Side-chain replacements in a minibinder against a Priestia EIIA protein

The target is the ascorbate-specific PTS system EIIA component from Priestia.

Target sequence: MLIKLLSKNQRIMFEDKPITWVESIEKVSKPLLNESAIKESYVQKMIDNVNDLGPYIVIAPKIALAHARPEDGVNEMGLSLLVSKEPVKFSEKEEHNAQLIFALAATDSVSHLSLLSDLAQIFSDQANIDSLCELRTPEEVLQFISKCLGVVE

Starting binder sequence: NKELTEAEILEAVREVAEELMPIAKKALKKNPDNPYIIDFFINLLEEILQFAPDDEDIKKLIEEYIEELKSQ

In silico complex, binder last:
Amino acid sequence: MLIKLLSKNQRIMFEDKPITWVESIEKVSKPLLNESAIKESYVQKMIDNVNDLGPYIVIAPKIALAHARPEDGVNEMGLSLLVSKEPVKFSEKEEHNAQLIFALAATDSVSHLSLLSDLAQIFSDQANIDSLCELRTPEEVLQFISKCLGVVE
Amino acid sequence: NKELTEAEILEAVREVAEELMPIAKKALKKNPDNPYIIDFFINLLEEILQFAPDDEDIKKLIEEYIEELKSQ
């Protein structure tokens, strides 16, 4: 499921310049917006959630999973990834810095839970996170994720 | 209509929680007592619990998994 969603049109992006966490959420959401998988309200809700609830979307060092509820503006299931060269700061704490920023749009709670399991397989190994942060093309990212999930072995 | 029943959501929660624990144990076997792995899976289990309907069996299962990870 993870590879299928990320292999779609322009779902893996790269940023070389320092950006704010708001800018990171906006950028990573753009492919999903452009294909109408999500509404503008979904992007705004993800930003509001971080402001209201803190940086709970930082699920591990270097990794953020931006998401909201399906009713907040999801039309179709989607996943996009932004690989940032510079750490994006979600708070004053260094443990809330992220370089892998996902935007997750799920049409229901079951789809949301299924994607968490896929992500857990990859990110159970810190070395995989470190390696992903160094990749610079969509093809490299897809190849690496496929290897981690055992799809191409 | 795309409304999921409470039973369907509970089944999915159970399935994902049960998938996560073998993955966590495998990762910890490779790197015993790694706090990153422990914290990562606890955070995922807490996320799953947030989506779970109020069900005592599911809450107990997930809390047992979290305690297992904390105790290693």

All structures and binding outcomes here are computed predictions, not measurements.

1. The binder receives L20N, Y36I and I48M. L20 grazes target S117 and A120, and I48 rests on target L113. Y36 lies against target A60, P61, Q126 and I129 and hydrogen-bonds to the backbone of target F123. The modelled interaction gets weaker, so the starting design remains the reference, the best design so far. The variant cannot be placed reliably. Isoleucine lacks tyrosine's ring and hydroxyl, a plausible cause, though the other replacements may contribute.

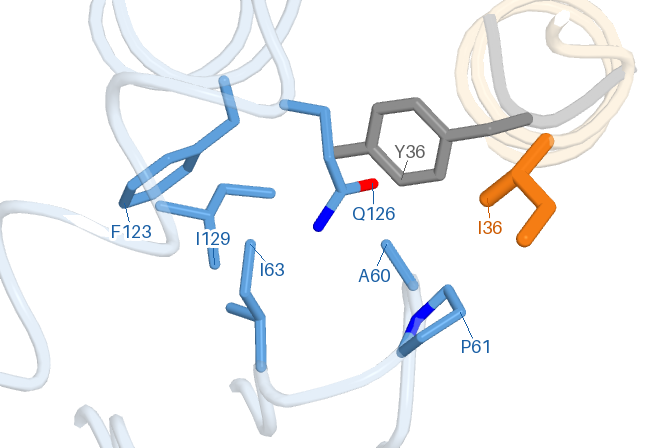
Binder Y36I, laid onto the reference pose near target A60, P61, F123 and Q126, with the old side chain gray, the new one orange and target residues blue. These views use one predicted model apiece and draw its polar contacts as dashes; the text follows the consensus of the predictions, so the two can differ.

2. Next come binder F40W, E47A and I48K. F40 sits among target A60, A120, F123 and S124, E47 hydrogen-bonds to target H67 and H112, and I48 covers target L113. This variant is far inferior by the score and is dropped. No dependable pose emerges. Crowding by tryptophan, loss of the histidine bonds and a charge beside a leucine are all possible causes.

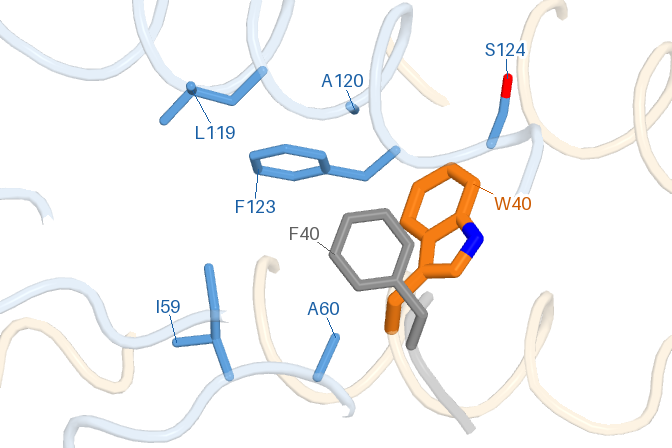
Binder F40W with target I59, A60, A120 and F123.

3. F40L is tried alone, replacing the binder ring that meets target A60, A120, F123 and S124. The modelled interaction is about as strong as before, and the reference stays. L40 contacts target I59, A60 and F123. Binder I37 now reaches target S124 and binder E47 leans on target H67, while binder Y36 leaves target I129. This nonpolar patch apparently does not require an aromatic ring.

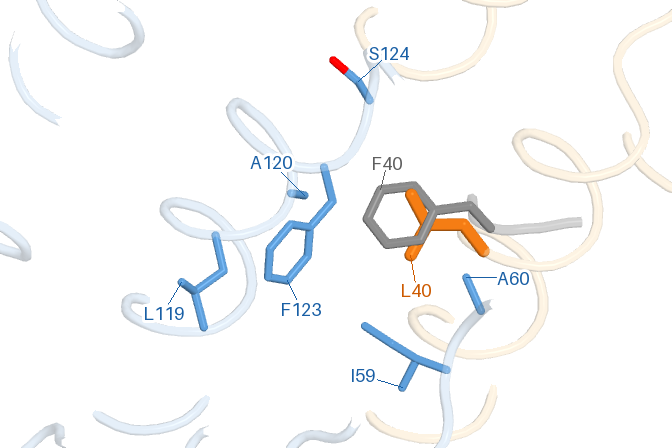
Binder F40L beside target I59, A60, A120 and F123.

4. N31K changes a binder loop residue with no lasting target contact. The modelled interaction gets stronger, and this variant becomes the reference. K31 has no steady partner either. Elsewhere, binder I9 gains target S109 and binder F51 gains target S109 and L113, while the salt bridge from binder K30 to target D125 disappears. The binder may settle a little differently, but the contacts do not directly explain the gain.

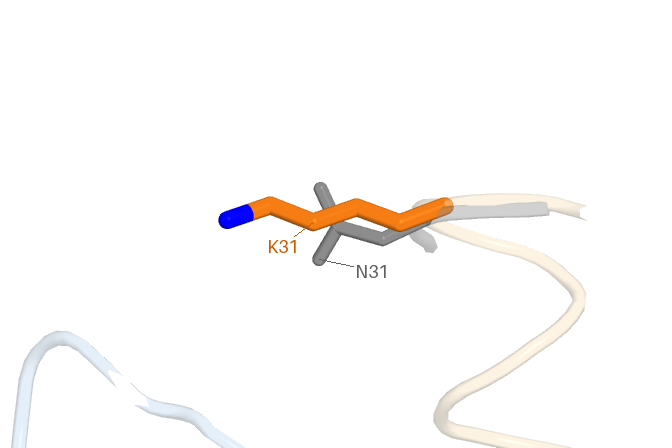
Binder N31K, with no target residue near enough to draw.

5. This variant pairs N1S with F51E. Binder N1 brushes target T107, and binder F51 lies across target S109, H112 and L113. By the score the two designs are about level, so neither replacement is kept. S1 makes no steady contact. E51 retains the ring's partners and adds hydrogen bonds to target S109 and H112, but binder E47 loses its bond to that histidine. The glutamates may compete for it, leaving little net gain.

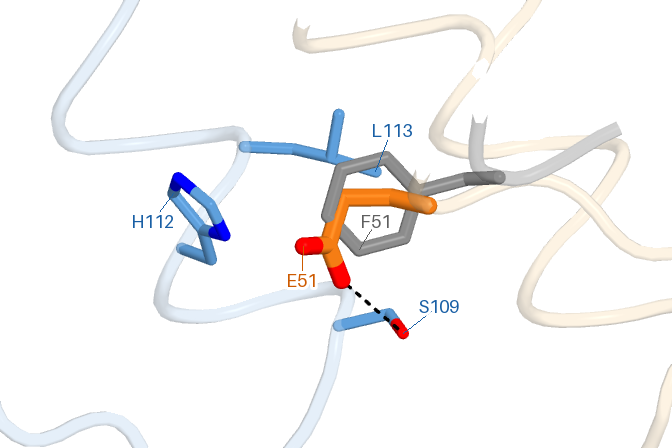
Binder F51E with target S109, H112 and L113.

6. F40Y and N43D alter the binder's second helix, where F40 contacts target A60, A120 and F123, and N43 hydrogen-bonds to the backbone of target I59. The result is inferior by the score, and the reference stands. Y40 touches target I59 and A120, while D43 has no steady partner. Binder I23 and A27 gain target Q121 and S124, respectively. Aspartate lacks asparagine's hydrogen-bond donor, which could explain the lost backbone bond, but tyrosine's poorer contact with target A60 and F123 may matter too.

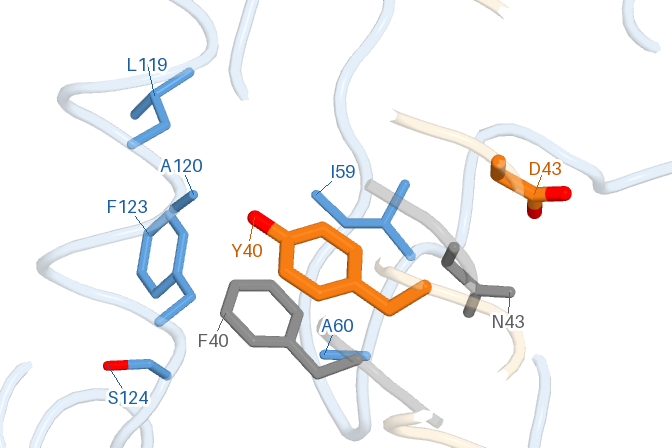
Binder F40Y and N43D near target I59, A60, A120 and F123.

7. The binder takes A27T, F40M and N43W. A27 skims target S124, F40 meets target A60, A120 and F123, and N43 bonds to the target I59 backbone. The modelled interaction gets much weaker, and the set is discarded. T27 still only skims its neighbor, and M40 has the partners leucine had in variant 3. W43 spreads over target I59, L65, H67 and L116 without the backbone bond, and binder Y36 loses its bond to target F123. Suspicion falls on tryptophan's bulk, though its effect is not isolated.

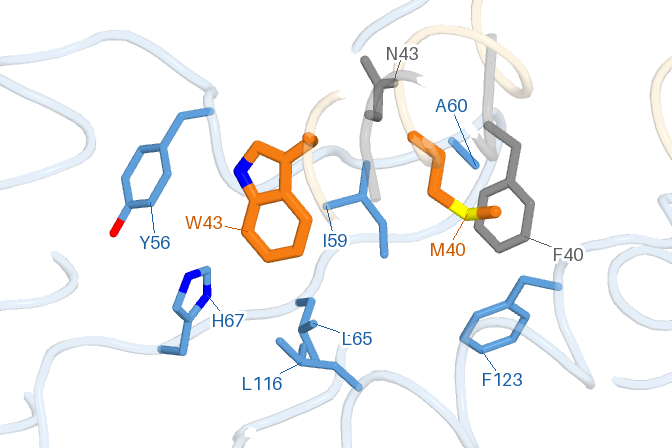
Binder F40M and N43W among target I59, A60, L65, H67, L116 and F123.

8. L44R and E47I replace binder L44, which rests on target A120, and binder E47, which bonds to target H67 and H112 and touches target L116. Far inferior by the score, this variant is set aside. Its pose is too uncertain to read. Arginine probably brings a long, charged chain into a tight nonpolar spot, and isoleucine's side chain cannot hydrogen-bond to histidine.

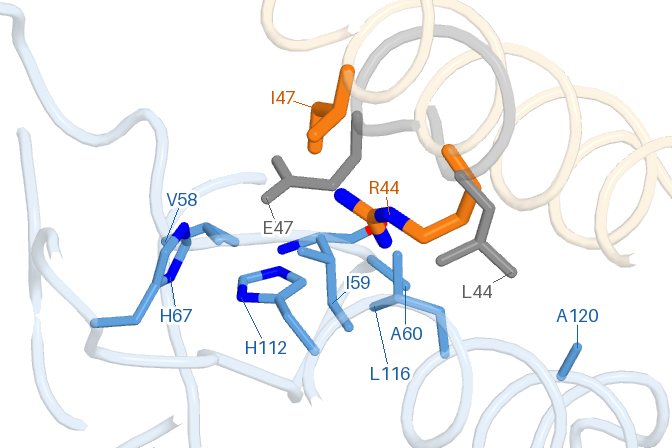
Binder L44R and E47I, laid onto the reference pose near target H67, H112, L116 and A120.

9. Binder I23M, F40L and F51E come together. I23 lightly touches target S117, A120, Q121 and S124; F40 contacts target A60, A120 and F123; and F51 covers target S109, H112 and L113. The combination is superior by the score and becomes the reference. M23 settles against target A120 and Q121, L40 against target I59, A60 and F123, and E51 adds a hydrogen bond to target S109. Binder V16, I37 and N43 gain packing, while binder Y36 and F41 lose some and binder E47 loses its bond to target H112. Since F40L and F51E were neutral in earlier variants, methionine's longer reach is a likely contributor, although the three may act jointly.

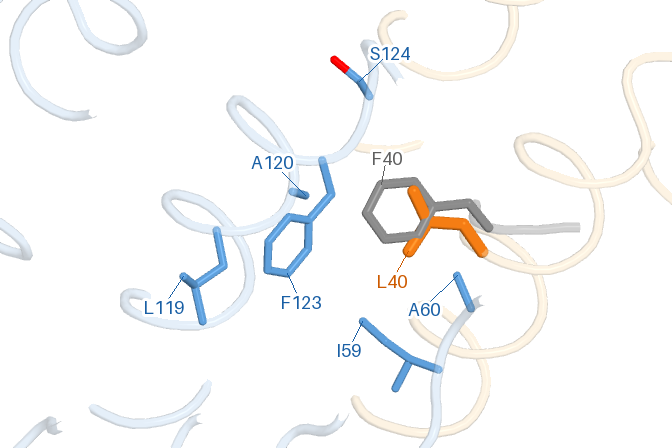
Binder F40L with target I59, A60, F123 and S124.

10. E47L replaces the binder glutamate that hydrogen-bonds to target H67. The modelled interaction gets weaker, so glutamate stays. L47 lies against target H67 and L116, and binder F41 regains target A120. However, binder I9 and V16 lose target S109 and S117, respectively, and binder E51 loses its hydrogen bond. In this background, nonpolar contact seems not to repay those losses.

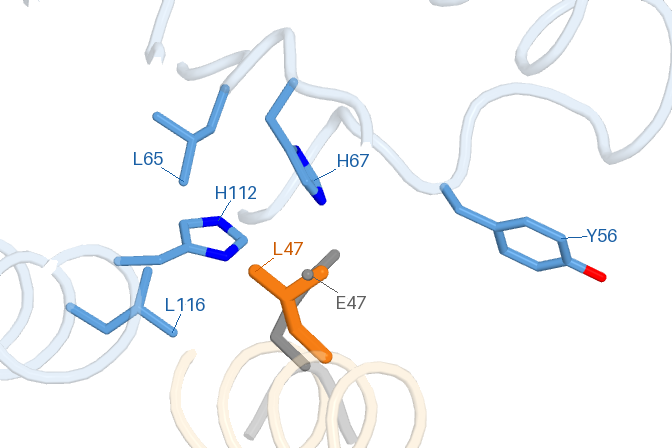
Binder E47L near target H67, H112 and L116.

11. N1S and L4Y change the binder's N-terminal loop, where N1 grazes target T107 and L4 rests on target D108 and V110. The modelled interaction gets stronger, and both replacements pass into the reference. S1 has no steady contact, and Y4 keeps leucine's partners. N1S brought no evident benefit in variant 5, so tyrosine's broader surface is the likelier cause, though it is not tested alone.

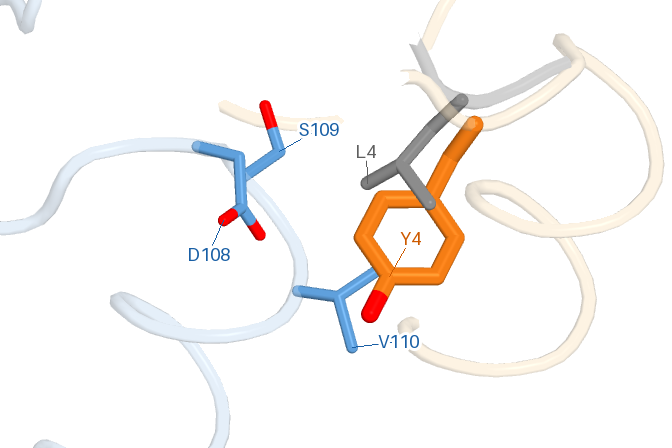
Binder L4Y with target D108, S109 and V110.

12. The binder replacements are Y36F, N43D and E47D. Y36 touches target A60 and Q126 and bonds to the target F123 backbone, N43 bonds to the target I59 backbone, and E47 bonds to target H67. By the score the variant is far inferior, and it is not kept. The binder adopts a different pose: F36 meets target P55 and Y56, D43 brushes target R69, and D47 forms a salt bridge with target R69 and a hydrogen bond to target S109. Each replacement looks conservative, but together they probably remove the bonds that position the helix.

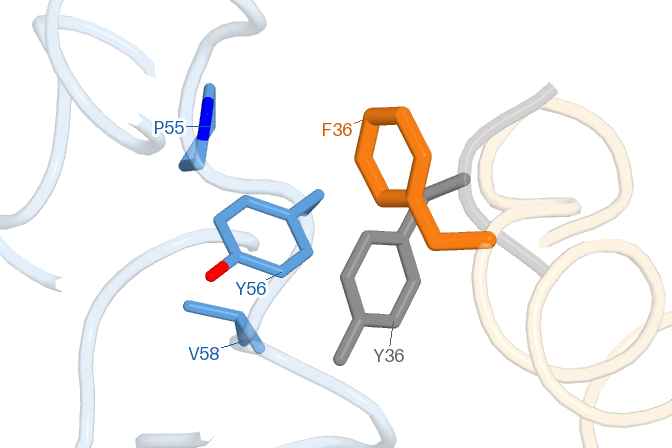
Binder Y36F near target P55, Y56 and V58, with the reference binder laid onto the variant's pose.

13. E47L returns, now with K70R. Binder E47 bonds to target H67, while binder K70, in the third helix, has no steady target contact. The modelled interaction is essentially unchanged, and the reference holds. L47 touches target L116, R70 finds no partner, and binder E51 gains a hydrogen bond to target H112. That bond may offset the cost seen in variant 10, suggesting that the need for glutamate at position 47 depends on the rest of the binder.

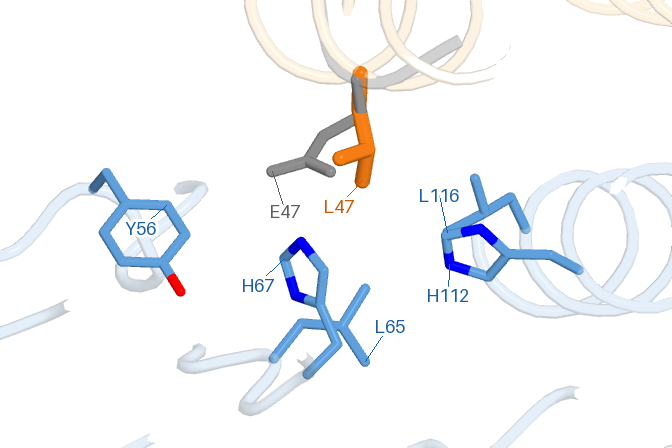
Binder E47L beside target L65, H67, H112 and L116.

14. D39F and L40Y put rings at neighboring binder positions. D39 only grazes target I59, and L40 sits against target I59, A60 and F123. The modelled interaction gets much weaker, and neither is retained. F39 covers target I59, A60 and P61. Y40 keeps leucine's partners, adds target A120 and bonds to the backbone of target L119 and A120. These added contacts do not explain the decline; crowding or the cost of burying a hydroxyl is possible.

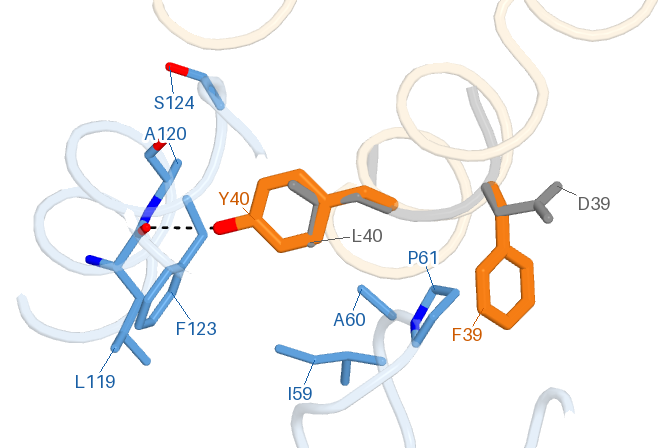
Binder D39F and L40Y with target I59, A60, P61, L119, A120 and F123.

15. K2E reverses the charge of a binder loop residue in glancing contact with target D108. The variant roughly ties by the score and is not carried forward. E2 has no lasting contact, suggesting that this peripheral charge matters little.

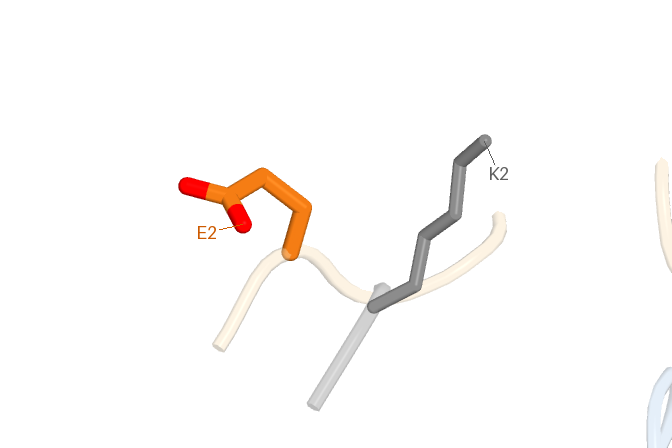
Binder K2E, with no target residue close enough to show.

16. The binder receives N43Y, I48W and E51V. N43 touches target I59 and bonds to its backbone, I48 rests on target L113, and E51 contacts target S109, H112 and L113, bonding to the serine. The variant proves far inferior by the score, leaving the reference in place. No trustworthy pose results. Two large rings may crowd the interface while its hydrogen bonds are disrupted, but the effects cannot be separated.

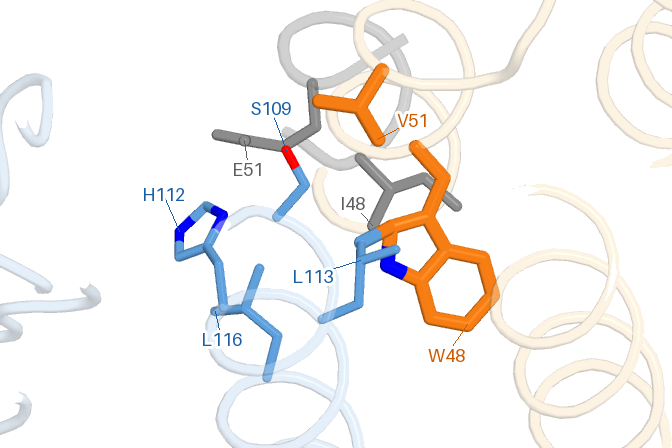
Binder I48W and E51V near target S109, H112, L113 and L116.

The best design overall is variant 11, carrying N1S, L4Y, I23M, N31K, F40L and F51E. It is far superior to the start by the score, and its interface is predicted with confidence.

Final binder sequence: SKEYTEAEILEAVREVAEELMPMAKKALKKKPDNPYIIDLFINLLEEILQEAPDDEDIKKLIEEYIEELKSQ

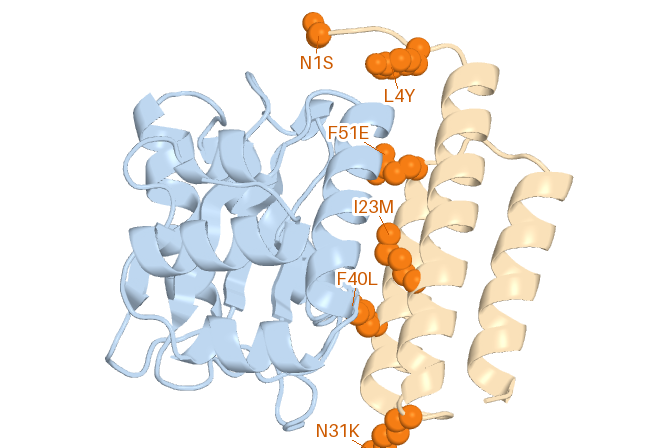
The whole final complex, with the target pale blue, the binder pale orange and side chains that differ from the start as orange spheres.

The predictions favor a largely nonpolar binder face along the target's helical stretch from S109 to S124. Binder Y4 and A12 cover target V110, binder I9 meets target S109, and binder V13, V16 and I48 surround target L113. Further along, binder M23 and L44 meet target A120, and binder I37 and F41 meet target S124. Tyrosine at binder position 4 and methionine at 23 belong to favored combinations, while lysine at 31 helps without a steady contact. Position 40 accepts leucine or phenylalanine, and 51 accepts glutamate or phenylalanine.

Around that face, the predictions favor polar groups with the right reach: binder Y36 to the target F123 backbone, binder N43 to the target I59 backbone and, less strictly, binder E47 to target H67. Binder E19 bonds to target S117 but is never varied. Best avoided are changes that remove those backbone bonds, large rings at binder positions 39, 43 and 48, tyrosine or tryptophan at 40, and positive charges at 44 and 48. These warnings all come from combined replacements, so the cost of each alone remains uncertain.